The target is a bacterial dihydrofolate reductase.

Target sequence: MEIILIAAIAKNRIIGRNNKMPWHIPEELQLFKKTTMGFPMIMGRKTFESLANPLPGRRHIVLSRNHDYAPGGAEYASSLTAALEMCKDAEKVFIIGGSQIFRQALTVATGMILTFIHREVEGDVTFPDFSNLEFVETGRKEYPECAEPFTVVTYRRIQPEP

Starting minibinder: GLTPEEMLEELYKSFLKFFERQRKKGKKVTKKSYKKMEKLLKIAAKIIENPEKLLEFDEDDDDEELTLNFLDALIEISRRR

Modelled complex:
Amino acid sequence: MEIILIAAIAKNRIIGRNNKMPWHIPEELQLFKKTTMGFPMIMGRKTFESLANPLPGRRHIVLSRNHDYAPGGAEYASSLTAALEMCKDAEKVFIIGGSQIFRQALTVATGMILTFIHREVEGDVTFPDFSNLEFVETGRKEYPECAEPFTVVTYRRIQPEP
Amino acid sequence: GLTPEEMLEELYKSFLKFFERQRKKGKKVTKKSYKKMEKLLKIAAKIIENPEKLLEFDEDDDDEELTLNFLDALIEISRRR
């Protein structure tokens, strides 16, 4: 099973401000929807609640300490371990945030799909530093013609040799 | 590589550096801050013993910045074991 972190990141590595994404880029959102179509998405409660509506065609698995949490249009999991077990038969699972979940998932992630937005933004949370981890770039695509240009970079984890 | 004890010492130093940065920003570092540090160090000891326990980490976001600093430091230091 591939475990893939997917995120949009500002030039200064900000991913959020006051539990909200500090930009609106429709082309990036459409690409996110296309990329995740047909695959489970694991997320924290705050990330799920920031969605206007669940996205059709894919499972939403929401992490919460509150075992009475009943997310409309989604599935509940008490931990990242439990959420991954619920996805054990899937070809891919996407980790879509928030900031704590990204950090926890880095230790088991097999890859990342990161969208870099070419401006700095104000914000209070960043995407975790992965420069000390064994990730290598395997793909890159520029979107220079959008109203707000961005670059999508794909990473894969290399297993260290014994 | 670092021993478990050395890893915990590096985490403690990371907390002290974080608190110093908070003070330079004019933010308060209180007894509650130090109590949360002690709680997180106990959790770190368990994760260092069994790395899979990071996936069970479930800390409330009453001080998100401190918690994110902790997770960043734990990940970095764990590479050095």

The structures and changes in binding described here are all computed, and none has been measured.

In round 1, carrying L55E+F57N+D61N+D72Y, the complex is predicted to be far less stable than with the starting design, which remains the template. No reliable pose emerges. In the template, binder L55 packs against target L80 and V108, F57 lies on target Q100 and Q104, and D61 and D72 form salt bridges to target K46 and R103. Removing greasy surface and paired charges together probably costs too much.

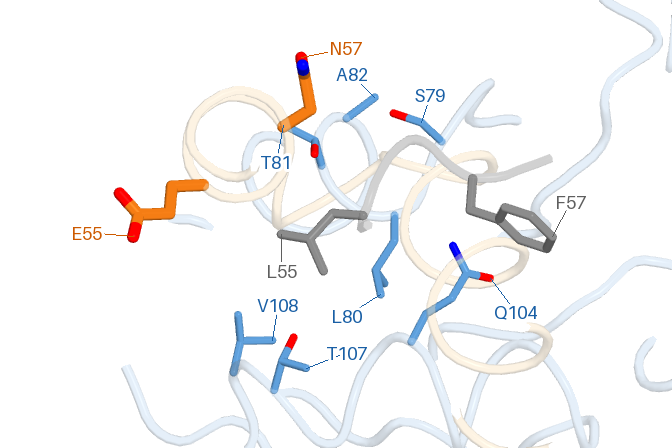
L55E and F57N overlaid on the earlier pose near target L80, Q104 and V108, with old side chains gray, new ones orange and target residues blue. These views use one predicted model apiece and draw its polar contacts as dashes; the text goes by what most predictions agree on, which may be fewer bonds.

Round 2 tries D60E+E64A, probably a weaker binder than the template. In the binder's loop, D60 makes a salt bridge to target R65, whereas the longer glutamate finds no lasting partner, suggesting that reach matters as well as charge. Alanine also gives up E64's faint contact with target S99 and V125.

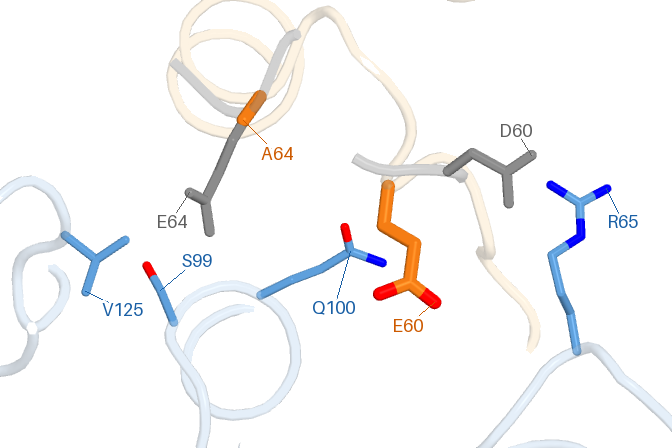
D60E and E64A with target R65, S99, Q100 and V125.

Introduced in round 3, F57L+E76R is predicted to be neutral for binding and is not kept. Leucine loses the ring's packing on target Q100 and Q104 but retains the backbone hydrogen bond to Q104. A new bond from binder D58's backbone to target Q100 may compensate. Either residue at binder position 76 only grazes target N132.

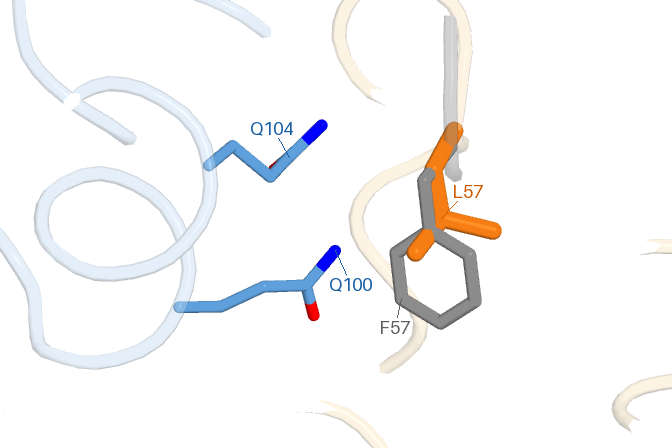
F57L with target Q100 and Q104.

For round 4, E56K+F57L+D61T+T67V, the computed verdict is an impaired binder, without a dependable pose. F57L was just tolerated and binder T67 hardly reaches target Q100, so I suspect the lost acids. Lysine cannot accept hydrogen bonds from target S79 and T81 as E56 can, and threonine cannot replace D61's salt bridge to target K46.

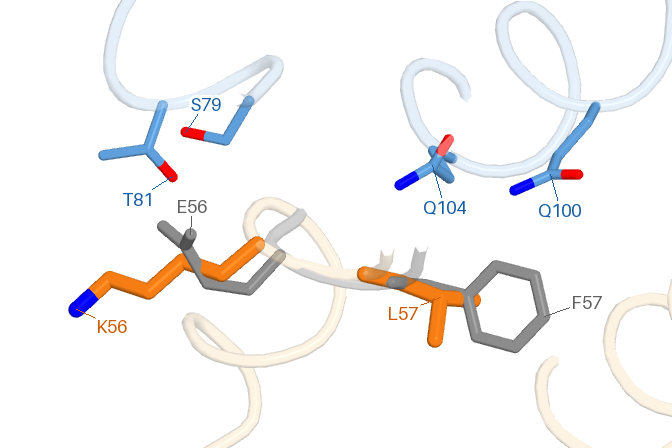
F57L and E56K with target S79, T81, Q100 and Q104.

The predicted binding call for D58K+N69H in round 5 is a gain, and this becomes the template. K58 gives up a salt bridge to target R65, yet still packs against it and donates a hydrogen bond to the backbone of target S78. Binder E59 now packs on target Q100 and I101, and D60's backbone bonds to Q100. Position 69 makes no stable contact either way, so a reseated loop is the likelier explanation.

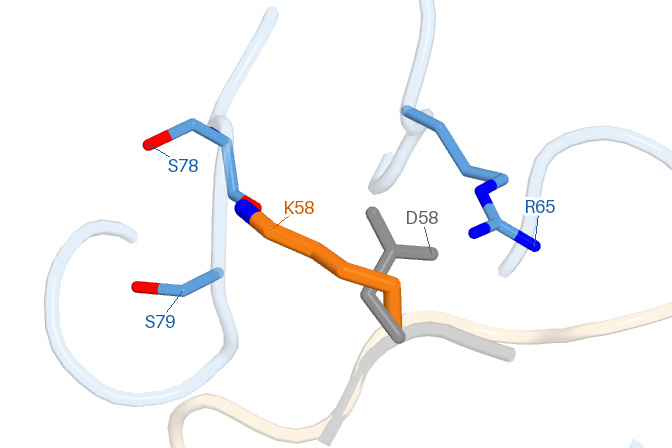
D58K with target R65, S78 and S79.

With L55H+E56Q in round 6, the modelled complex appears less stable than the template's. H55 keeps leucine's contacts and adds hydrogen bonds to target T81, Q104 and T107, but Q56 only brushes target S79 and T81, where glutamate bonded. Perhaps the amide is a poorer acceptor, or histidine suits the greasy target L80 and V108 less well.

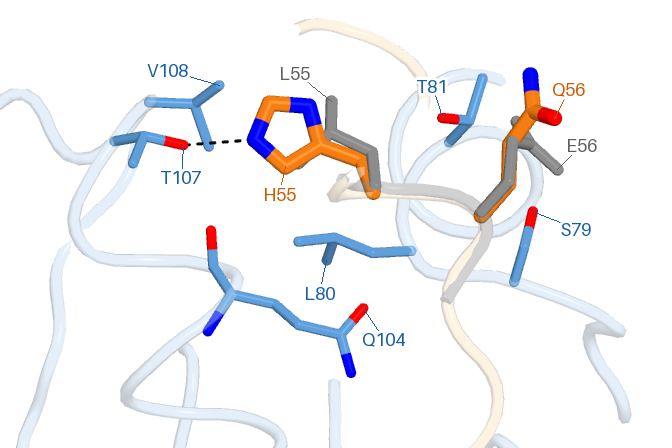
L55H and E56Q with target S79, L80, T81, Q104, T107 and V108.

Against the template, round 7's L54V+L68F is expected to bind much more weakly. The shorter valine keeps target T107 but stops packing on Q104, while F68 covers target S99, Q100 and R103 as leucine did. Despite new contacts elsewhere, binder E56 loses its bonds to target S79 and T81, and K58 its bond to S78. The altered shapes may shift how the helices sit.

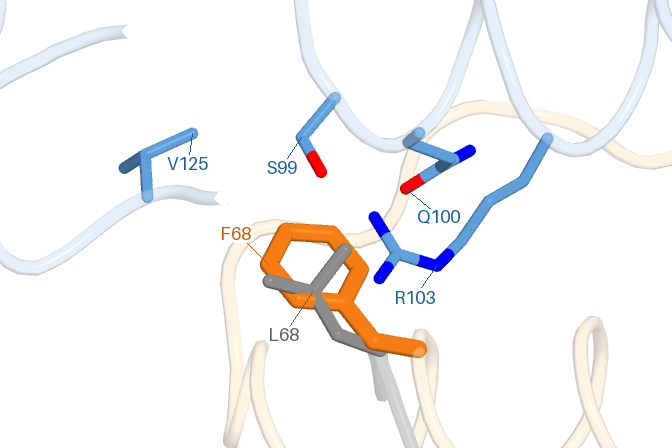
L68F with target S99, Q100, R103 and V125.

In round 8, L71K+I75W is a large predicted setback, with no trustworthy pose. Both original residues, on binder helix 4, pack against target R103, and L71 also meets Q100. A positive charge beside that arginine and a bulky indole in place of isoleucine are both plausible culprits.

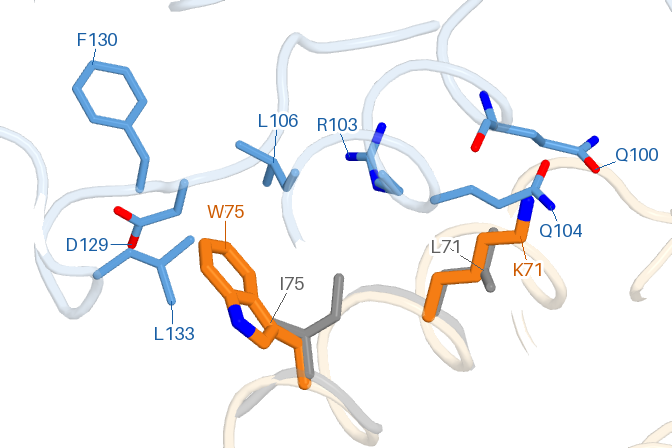
I75W and L71K overlaid on the earlier pose near target Q100, R103, L106 and L133.

The computed verdict on E56Q+D72Q in round 9 is a badly impaired binder that finds no convincing pose. Both carboxylates become amides, ruling out binder D72's salt bridge to target R103 and probably weakening position 56's hold on target S79 and T81. E56Q did less harm in its round 6 pairing, which casts suspicion on D72Q.

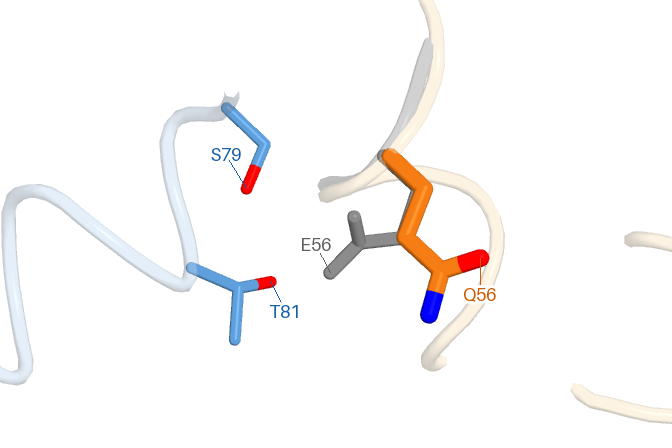
E56Q overlaid on the earlier pose beside target S79 and T81.

In round 10, the call for T3S+R79Y is a predicted gain, giving a new template. Binder R79 bonded to the backbone of target N132 and packed on N132 and L133. Tyrosine instead lies against target T107 and L133, a largely nonpolar surface that plausibly suits a ring. Binder position 3 has no steady contact, so the tyrosine is the likelier contributor.

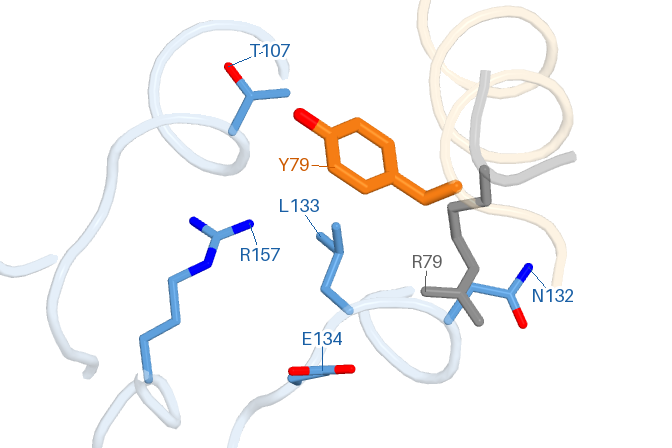
R79Y with target T107, N132, L133 and R157.

Carrying L54F+L55K+E59A+Y79G in round 11, the complex is predicted to be much less stable, and its pose is uncertain. Binder L54, against target Q104 and T107, grows bulkier, and L55 acquires a charge beside target L80 and V108. Alanine trims the side chain that packed on target Q100 and I101, while glycine removes the new ring. Any of these could contribute.

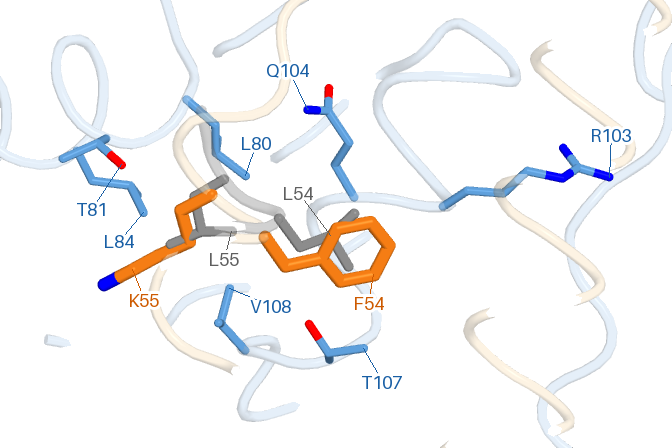
L55K and L54F with target L80, Q104, T107 and V108.

Round 12's S14A+T67N is probably a weaker binder than the template. Position 14, on binder helix 1, has no lasting target contact. T67 packs on target Q100, which asparagine only skims. Binder K58 also loses its bond to target S78, and E59 its packing on Q100 and I101, though these losses need not be the cause.

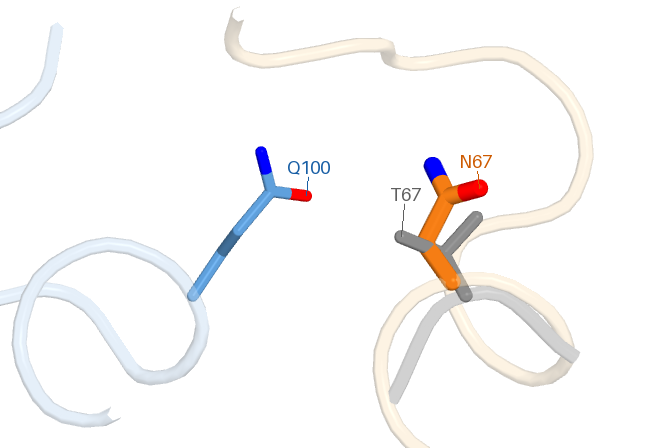
T67N with target Q100.

Introduced in round 13, E56N+F57H+D61E+L71Y is a severe setback for predicted binding. N56 bonds to target T81 but not S79, H57 stops packing on target Q104, and E61 trades salt bridges with target R45 and K46 for a backbone bond to K46. Y71 extends its packing to target Q104, and binder D62 and D63 gain bonds to Q100, apparently without making up the difference.

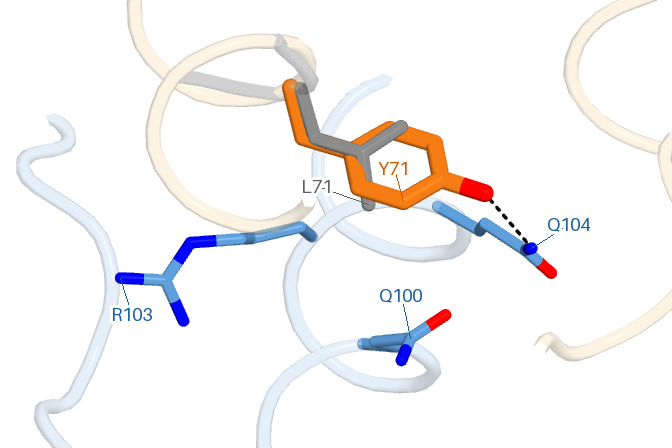
L71Y with target Q100, R103 and Q104.

For round 14, E56R+D60H+E64R+I75L, the modelled verdict is a heavily impaired binder with no credible pose. The replaced acids had engaged target S79 and T81 (binder E56), R65 (D60) and Q100 (E64). Losing them, and adding positive charge toward a face rich in arginine, seems a likelier cause than the modest reshaping of I75 against target R103 and T107.

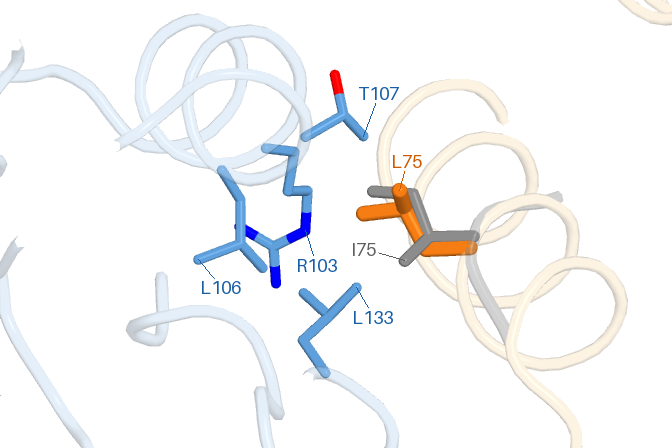
I75L overlaid on the earlier pose near target R103, L106, T107 and L133.

The predicted call for E5K+E52K+E56D+T67N in round 15 is a gain, and all are carried into the template. The shorter D56 keeps the carboxylate and its bonds to target S79 and T81. K52 just reaches target T81, K5 has no steady contact, and N67 again only skims Q100. Binder F57 gains packing on target Q100, and E64 bonds to S99. Binder L55 loses packing on target T81, and the K58 bond to S78 and E59 packing on Q100 disappear, as in round 12. So neither those last losses nor T67N dictate the outcome, and the contacts do not single out a cause.

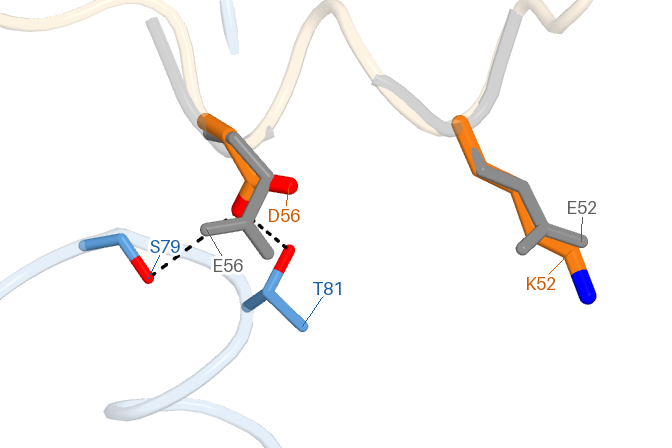
E56D and E52K with target S79 and T81.

With L55E+D60W in round 16, the computed complex appears far less stable than the template's, despite added contacts. Where D60 grazed target R65 and Q100, tryptophan spreads over these and L63, S64, S79 and I101. E55 keeps leucine's contacts but puts a charge against target L80 and V108, probably at a desolvation cost. Binder F57 also leaves target Q100, and E64 loses S99.

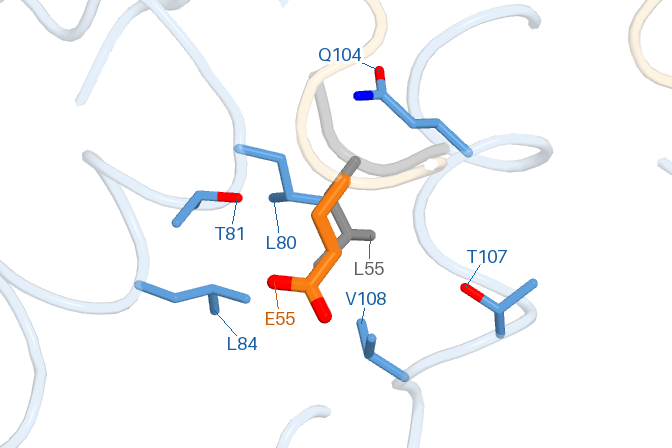
L55E with target L80, T81, L84 and V108.

Versus the template, round 17's F57I+E59D+D60L+R80I is expected to be a much weaker binder. I57 keeps only the backbone bond to target Q104, D59 loses the backbone bond to target R65, and I80 drops a faint contact with target N132. L60 picks up R65 and Q100, but binder K58 comes off R65 and Y79 off target T107. Since F57L was tolerated, wider disturbance of the loop may matter more than the missing ring.

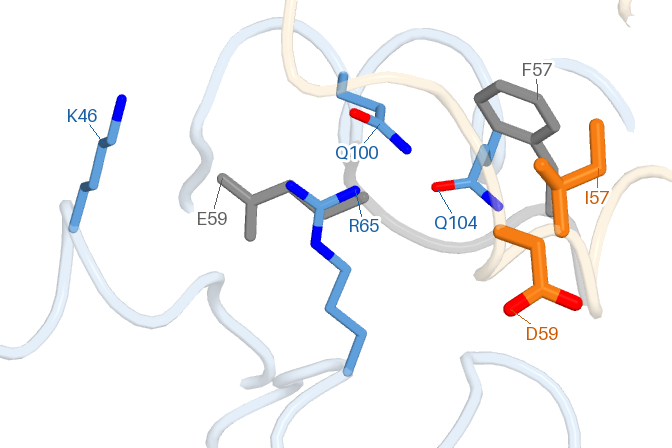
F57I and E59D with target K46, R65, Q100 and Q104.

The best design is the round 15 template, carrying T3S+E5K+E52K+E56D+D58K+T67N+N69H+R79Y. It is predicted to bind far better than the start, with a confidently modelled interface.

Final sequence: GLSPKEMLEELYKSFLKFFERQRKKGKKVTKKSYKKMEKLLKIAAKIIENPKKLLDFKEDDDDEELNLHFLDALIEISYRR

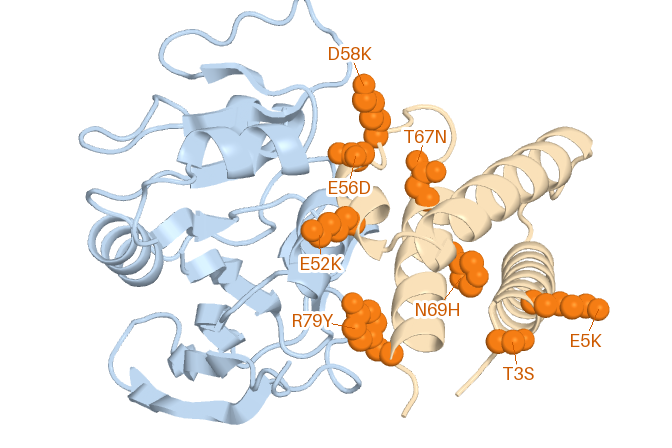
The final complex, with the target pale blue, the binder pale orange and side chains that differ from the start as orange spheres.

For this target, the predictions favor leucines at binder positions 54 and 55, against target T107 and the L80/V108 patch, with backbone bonds to Q104 and L80. Position 56 wants a carboxylate for target S79 and T81. In the loop, phenylalanine at 57 covers target Q100 and Q104, though leucine is tolerated, and K58 and E59 meet target R65. Along binder helix 4, the preferred arrangement is E64 bonding to target S99, aliphatic L68, L71 and I75 around target R103, D72 pairing with that arginine, and tyrosine at 79 on target T107 and L133.

The predictions disfavor charges at binder 55 or 71, bulkier residues along the aliphatic stripe, loss of the acid at 56 or 72, and replacement of D60 or D61. Every substitution came in company, so these preferences are inferences, and additional contacts alone do not assure better predicted binding.